Q: The target is a CAP domain-containing protein from Flavobacteriaceae, possibly a single domain of it: MRLLLVSLIMVFLASSCSPDPIEPTDIPSAINAVEVEHELLGIVNAHRSALGQGDLAFSPVAYEHANDHNDYMVATGSLSHHNFSLRASQISSETNAEFVAENIAKGYSTAAEAFQNWLDSPNHKNTLEDDFTHTAISVKVDDNGTFYYTQLFYR

The starting binder is a nanobody: QVQLQESGGGLVQTGGSLRLSCKASGRTSSIKFMAWSRQAPGKQREFVASIFPSSGFTYYSGSVKGRFTVSRDNAKETVYLQMNDLKPEDSAVYYCAAGTNFGNPVKLSYYDYWGRGTQVTVSS

The two are predicted to dock like this:
């Protein structure tokens, strides 16, 4: 009956909203391209070394948030900073970070192509080269072979 | 564990060529990137070149760029260093290295496993 307190509300299923049970057959499947994640981190740090900047250290906290955002982008098929303010607030709460930034990309099948796309964009380039200390990169590939990239940075 | 074995070193004249090989064995699926370094007598070990085995992307130190080429044969678990237009300054022990975690492919501190090295001597 504990779920009955909430489930009685959910018995209005004809017009019920929000937290439905997960539908196993319609959930988009996406897997991490771990080798691309590692290559892209290496490419970013090699670029920063050429500028005399310090390496970005991997953050497991940022990695979970980057994966969650990639799951959103895969599910919607969109390239978007949706809920970035919430992710930044959560990362700050979990790590005491003072500043959080995000680079995203879609459709590039290699780390080098995604990196070059960010480098060619002044806003993304500024983020790659800014005074950060930690990062994480999630790369997910959906059922259609489309790559989604989220890199989170913080200091 | 990963084991690395270099071969192909030797004596060569200025302007000549050599190809070094590095055979990886053990838990090779854990390797994320591989590098060549070198150490001349009385000098610190320095970065030469690196490669991401999965994509084939490469990095070179300024002193070897345009003369050296790093490549991989994934079926043989082997990385090569083709050295062309060799100079006396290239004389050193050449070491193969492998990194298994997140890192920076142009910094030797990110490499966990090292071979025993192979001597390259360039005569004038």
């Amino acid at each position: 009956m504990r779920l009955l307190l909430v489930s009685l509300i959910m018995v209005f299923l004809a017009s019920s909203c929000s937290p439905d049970p997960i539908e196993p057959t319609d959930i988009p499947s996406a897997i991490n391209a771990v080798e691309v994640e590692h290559e892209l981190l290496g490419i970013v740090n090699a670029h920063r070394s050429a500028l005399g900047q310090g390496d970005l250290a991997f953050s497991p906290v940022a990695y979970e948030h980057a994966n969650d955002h990639n799951d959103y982008m895969v599910a919607t098929g969109s390239l978007s900073h949706h809920n970035f303010s919430l992710r930044a607030s959560q990362i700050s709460s979990e790590t005491n970070a003072e500043f959080v930034a995000e680079n995203i990309a879609k459709g590039y099948s290699t780390a080098a192509e995604a990196f070059q796309n960010w480098l060619d964009s002044p806003n993304h380039k500024n983020t790659l080269e800014d005074d950060f200390t930690h990062t994480a990169i999630s790369v997910k590939v959906d059922d259609n072979g489309t790559f989604y990239y989220t890199q989170l940075f913080y200091r | 564990q990963v084991q690395l074995q270099e071969s192909g070193g030797g004596l060569v004249q200025t302007g000549g060529s050599l190809r070094l090989s590095c055979k990886a064995s053990g838990r090779t699926s854990s390797i994320k990137f591989m590098a060549w370094s070198r150490q001349a007598p009385g000098k610190q070990r320095e970065f030469v070149a690196s490669i991401f085995p999965s994509s084939g992307f490469t990095y070179y130190s300024g002193s070897v760029k345009g003369r050296f080429t790093v490549s991989r044969d994934n079926a043989k678990e082997t990385v090569y260093l083709q050295m062309n237009d060799l100079k006396p300054e290239d004389s050193a022990v050449y070491y193969c290295a492998a990194g298994t975690n997140f890192g920076n492919p142009v910094k030797l501190s990110y490499y966990d496993y090292w071979g025993r090295g192979t001597q390259v001597t360039v005569s004038s």

Where is its site?

A: Mostly along a helical stretch from target V34 to S49, plus helical A112 and the loop residues D55 and F58. Numbering is sequential along each chain, not by an antibody scheme. All structures and binding effects here are computed, not measured.

Q: Will the target be bound less tightly after the binder substitution F102S?

A: No, far more tightly, by prediction. In CDR3, phenylalanine lies against target H38, L41 and F58, whereas serine hydrogen-bonds to H38. That polar contact may suit this version of the binder better. The mutant becomes the template for further substitutions.

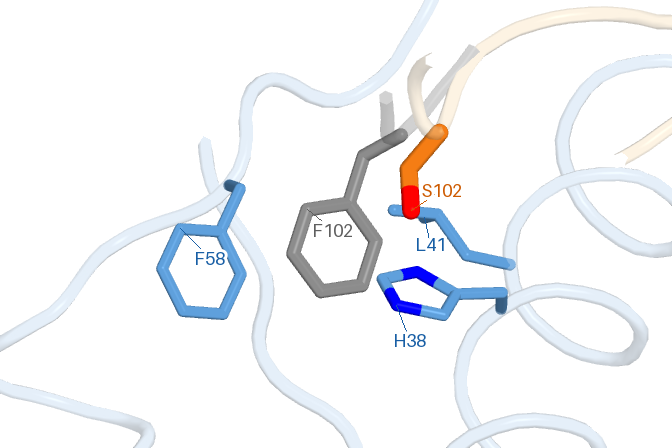
F102S beside target H38, L41 and F58, with the old side chain gray, the new one orange and target residues blue. Here and below, any dashes link polar atoms that lie close in one sampled model; the text counts only contacts that most of the models share.

Q: Would the V106Y, K107R mutant outcompete the template?

A: No, it is predicted to lose badly. In the template's CDR3, V106 touches target A46 and K107 forms a salt bridge with target D55. The mutant cannot be placed reliably, so neither larger side chain can be singled out.

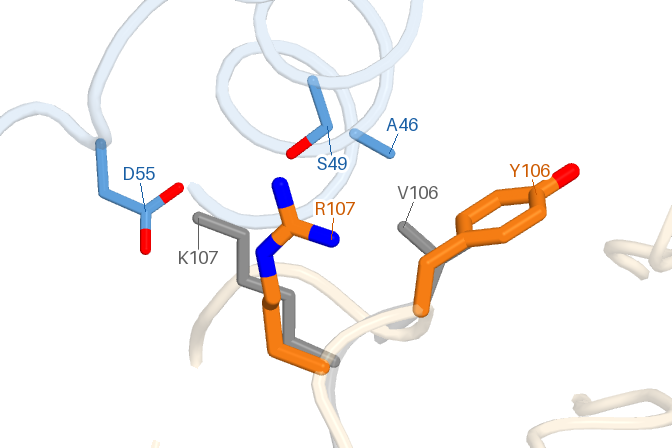
V106Y and K107R overlaid on the template's pose, with target A46, S49 and D55.

Q: Briefly, what is the expected effect of K107H?

A: Much diminished binding. Histidine hydrogen-bonds to target S49, but the salt bridge to target D55 disappears, as does binder G103's backbone bond to target N45. A shorter, mostly neutral side chain probably serves that acid poorly.

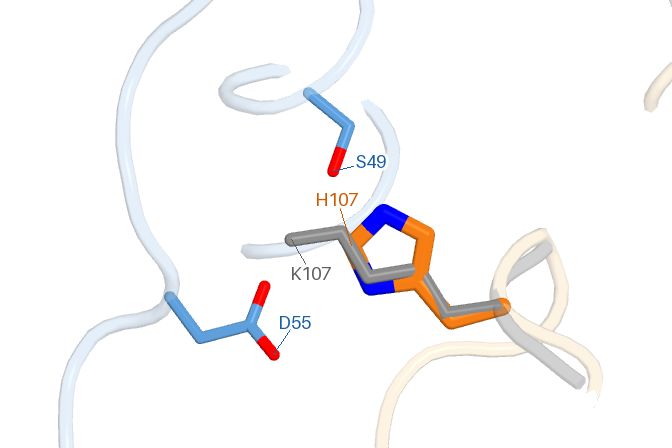
K107H with target S49 and D55.

Q: Tell me if F52K with G103M compromises binding.

A: Yes, predicted binding is severely compromised. In the template, F52 of CDR2 rests on target E39 and G42, while the G103 backbone bonds to target N45. The mutant has no dependable pose, and either substitution could be responsible.

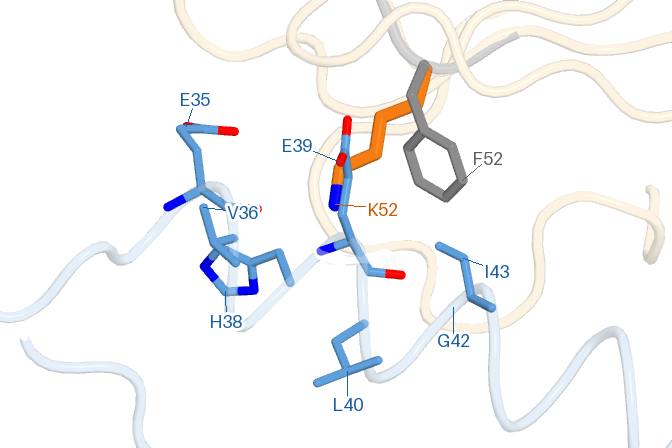
F52K overlaid on the template's pose, near target E39, G42 and I43.

Q: Is Y110F an upgrade?

A: No, a predicted downgrade. This CDR3 ring still touches target D55, but without its hydroxyl it cannot hydrogen-bond to that acid. Binder G103's bond to target N45 also goes.

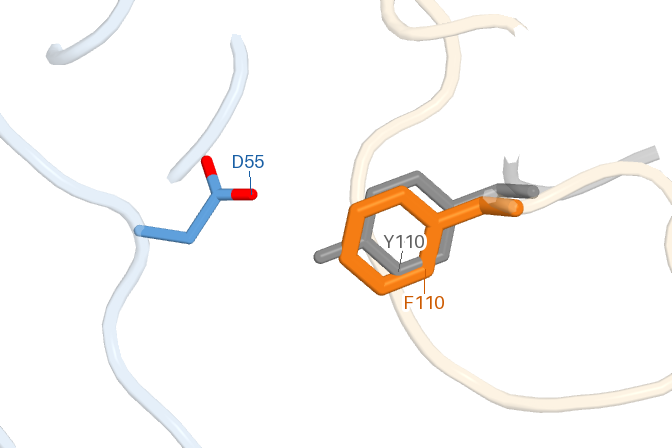
Y110F with target D55.

Q: Give a verdict on Y59N: tighter, looser, or the same?

A: Far looser, as modelled. This CDR2 tyrosine covers target I43 and A46. Small, polar asparagine probably cannot replace that nonpolar contact, though there is no trustworthy pose to confirm it.

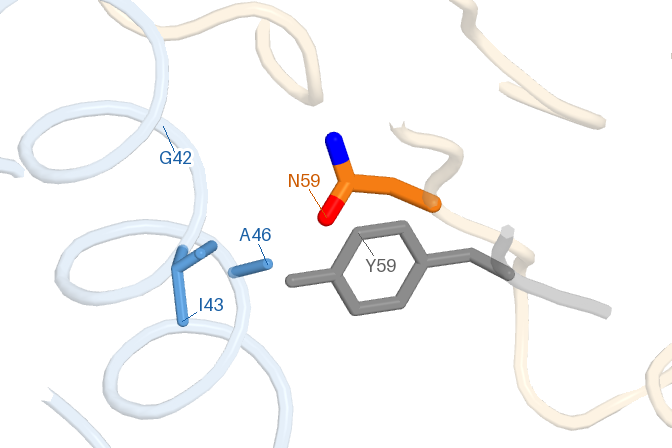
Y59N with target G42, I43 and A46.

Q: Will the target be held less tightly after S55L?

A: Yes, far less tightly, by prediction. This CDR2 serine hydrogen-bonds to target E39 through both side chain and backbone. Leucine merely leans on the glutamate, likely leaving its charge short of partners.

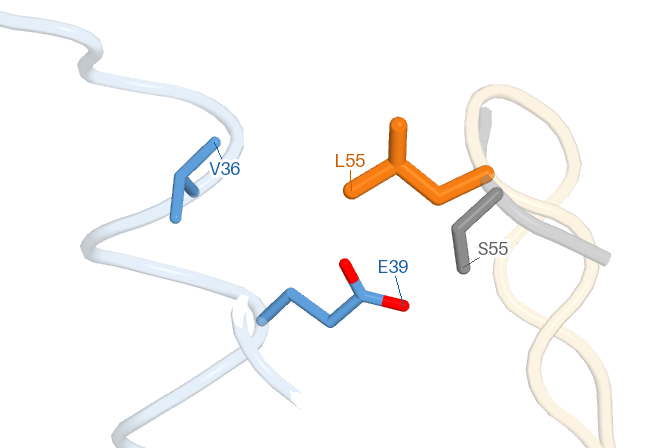
S55L with target V36 and E39.

Q: Would the G103L mutant outcompete the template?

A: No, it is expected to lose heavily. Leucine keeps this CDR3 position's backbone bond to target N45 and reaches target L41, but binder K32 and S102 both lose hold of target H38. The added bulk may shift the loop.

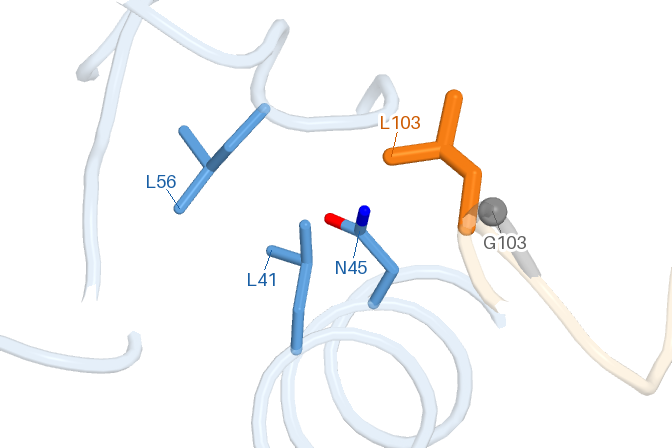
G103L with target L41, N45 and L56.

Q: In short, what is the expected effect of G103V?

A: Greatly diminished binding. The bond to target N45 survives, and binder S102 gains a backbone bond to target G42. However, S102 trades its hydrogen bond to target H38 for simple contact, and binder K32 leaves that histidine, again suggesting a rearrangement.

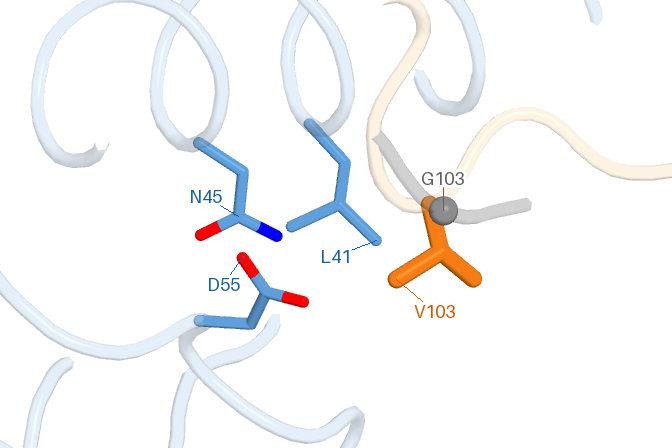
G103V with target L41, N45 and D55.

Q: Tell me if K32W compromises binding.

A: It doesn't; predicted binding strengthens. This CDR1 lysine forms a salt bridge with target E35 and touches target H38. Tryptophan spreads over target V34, E35 and H38, and its broad surface apparently outweighs the lost charge pair. This mutant, which retains S102, becomes the template.

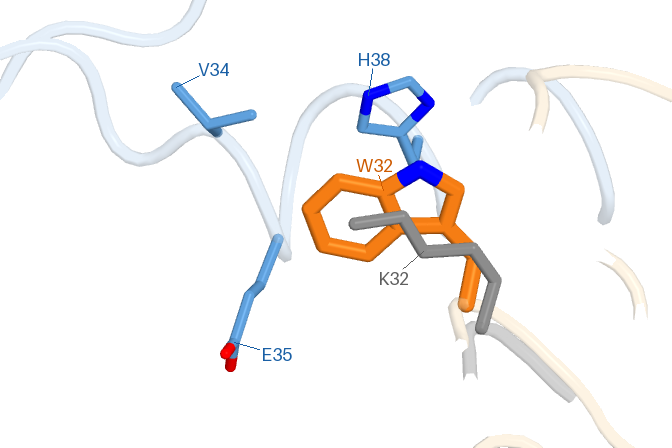
K32W with target V34, E35 and H38.

Q: Is S55R an upgrade?

A: No, a large computed downgrade. Serine's hydrogen bond to target E39 is lost, and arginine only grazes target E39 and S109. Taken with leucine, this suggests that a short donor matters more here than opposite charge.

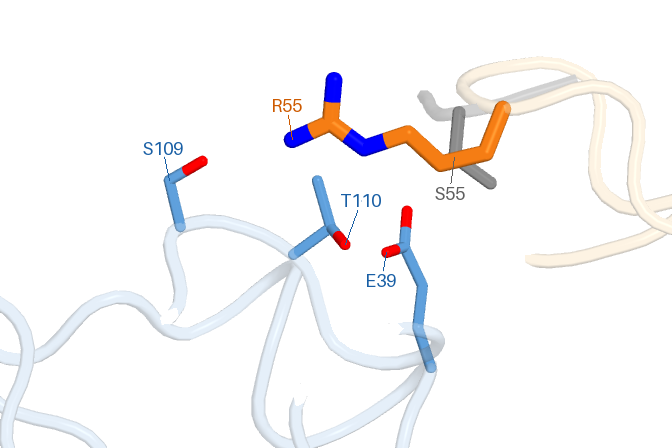
S55R with target E39, S109 and T110.

Q: What is the verdict on F52L with G103A: tighter, looser, or the same?

A: Much looser, by prediction. Leucine keeps contact with target E39 but exchanges target G42 for I43, and alanine preserves the bond to target N45. Binder S54 and S55 even gain backbone bonds to target E39, so the contacts don't explain the drop, and neither substitution is isolated.

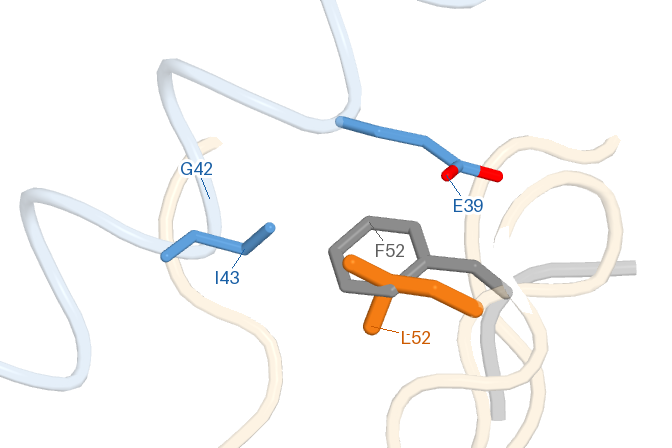
F52L with target E39, G42 and I43.

Q: Will the target be bound less tightly after F57Y?

A: No, about equally tightly, as modelled. Either ring at this CDR2 position sits against target I43 and A112, and the hydroxyl adds no evident contact. The template keeps F57.

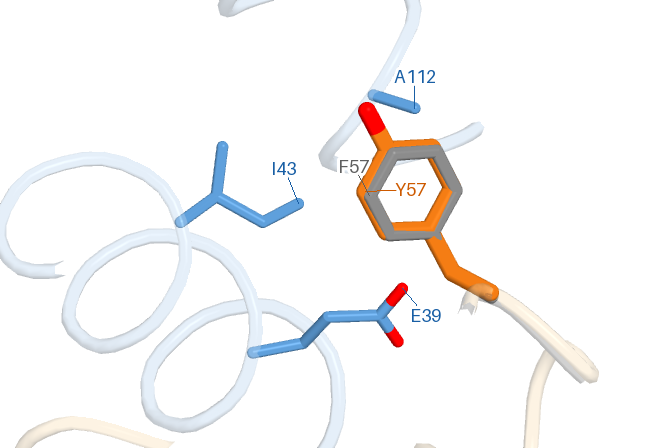
F57Y with target E39, I43 and A112.

Q: Would the P105F mutant outcompete the template?

A: No, it is predicted to fall far behind. This CDR3 proline fits against target G42 and A46. Phenylalanine keeps both and adds target I43, and binder S102 gains packing against target H38, but binder Y59 loses target A46. The large ring may crowd out that tyrosine.

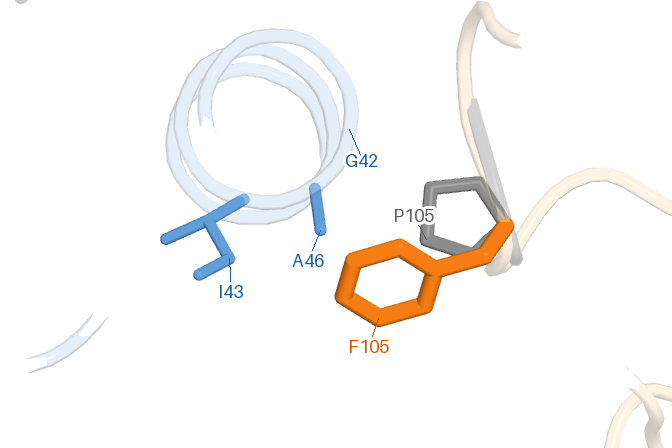
P105F with target G42, I43 and A46.

Q: Briefly, what is the expected effect of Y59Q with N104S?

A: Sharply diminished binding. In the template, Y59 touches target A46, and N104 of CDR3 hydrogen-bonds to target S49, D55 and the N45 backbone. Serine may be too short for that network, but with two substitutions and no reliable pose, the cause stays open.

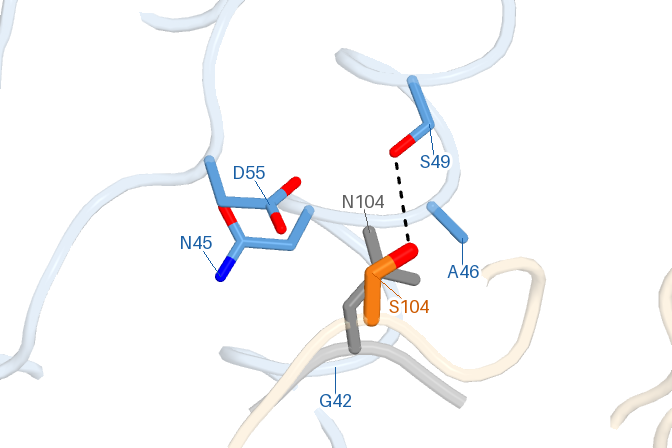
N104S with target G42, N45, A46, S49 and D55.

Q: Tell me if V106T compromises binding.

A: No, predicted binding is essentially intact. Valine rests on target A46, while the similarly sized threonine only brushes target A46 and S49, so that contact seems to contribute little. The template keeps V106.

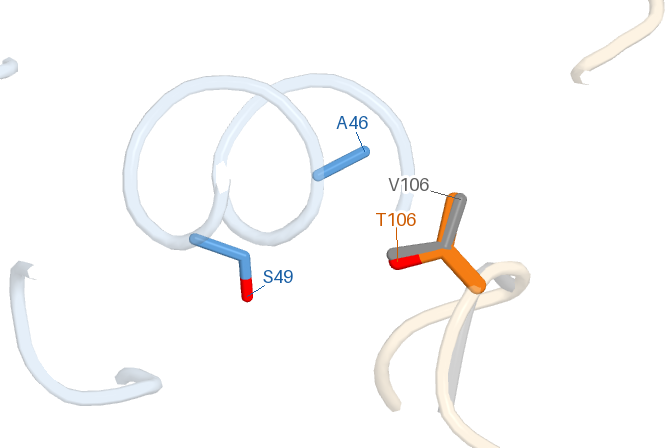
V106T with target A46 and S49.

Q: Is F33Y an upgrade?

A: No, more of a sidegrade in the predictions. Neither ring at this CDR1 position touches the target consistently, and the template is unchanged.

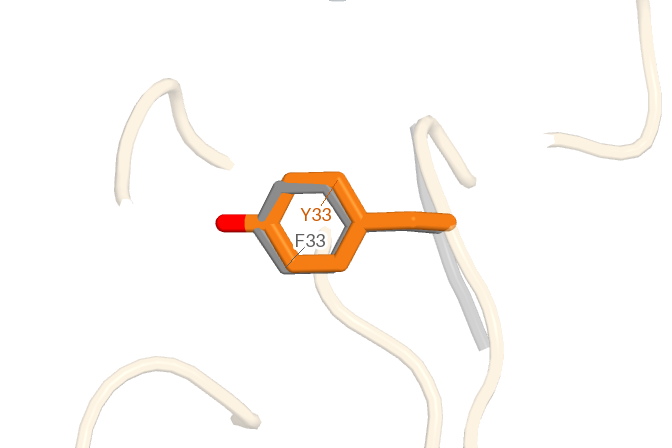
F33Y, with no target residue close enough to be drawn.

Q: Give a verdict on S102F with V106T: tighter, looser, or the same?

A: Tighter, as computed, and both are kept. Phenylalanine gives up serine's hydrogen bond to target H38 but covers target H38, L41 and F58, where serine packs only against L41. Threonine again skims target A46 and S49, and binder F52 gains contact with target I43.

Since V106T alone changes little, the gain probably comes from F102, alone or with T106. Serine is strongly favored in the starting binder, so the preference seems to depend on context, perhaps on binder W32, which also touches target H38.

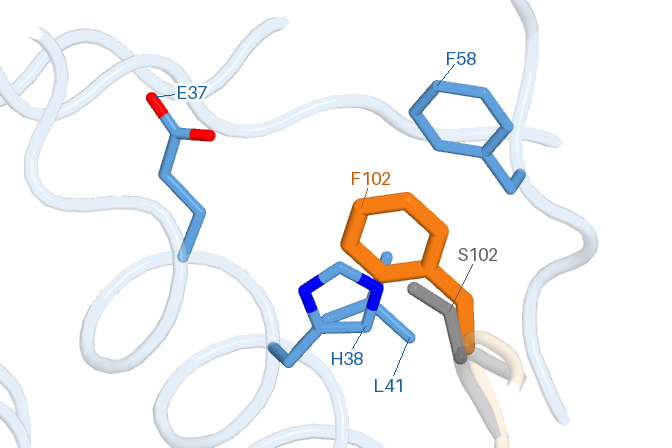
S102F with target E37, H38, L41 and F58.

Q: Which design is best overall?

A: That last mutant, which has a confidently modelled interface and is predicted to bind far better than the start. With F102 restored, it differs only by K32W and V106T: QVQLQESGGGLVQTGGSLRLSCKASGRTSSIWFMAWSRQAPGKQREFVASIFPSSGFTYYSGSVKGRFTVSRDNAKETVYLQMNDLKPEDSAVYYCAAGTNFGNPTKLSYYDYWGRGTQVTVSS

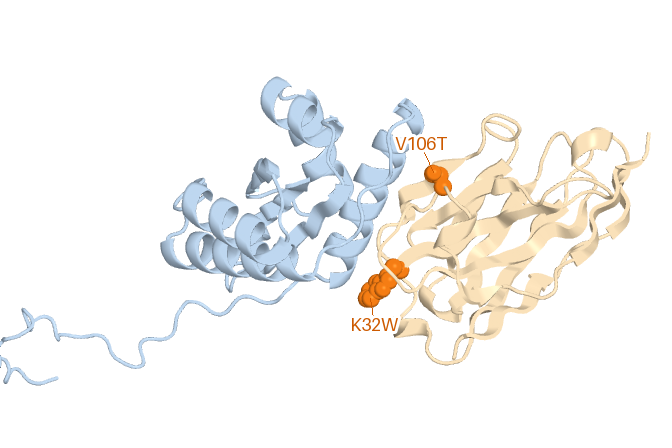
The whole final complex, target pale blue and binder pale orange, with the K32W and V106T side chains as orange spheres.

Q: What does this target want from a binder?

A: The predictions favor aromatic cover along the target helix: binder W32 over target V34, E35 and H38, and binder F52, F57 and Y59 across target E39 to A46. Alongside W32 and T106, they favor F102 against target H38, L41 and F58.

They also favor well-placed partners for the target's acids. Binder S54 and S55 serve target E39, while binder N104, the charge of K107 and the hydroxyl of Y110 surround target D55. Close to the helix, binder G103 and P105 are best left compact.

Conservative substitutions at binder positions 33, 57 and 106 appear tolerated. The predictions argue against a side chain at 103, bulk at 55 or 105, losing the ring at 59, and giving up polar contacts with target D55.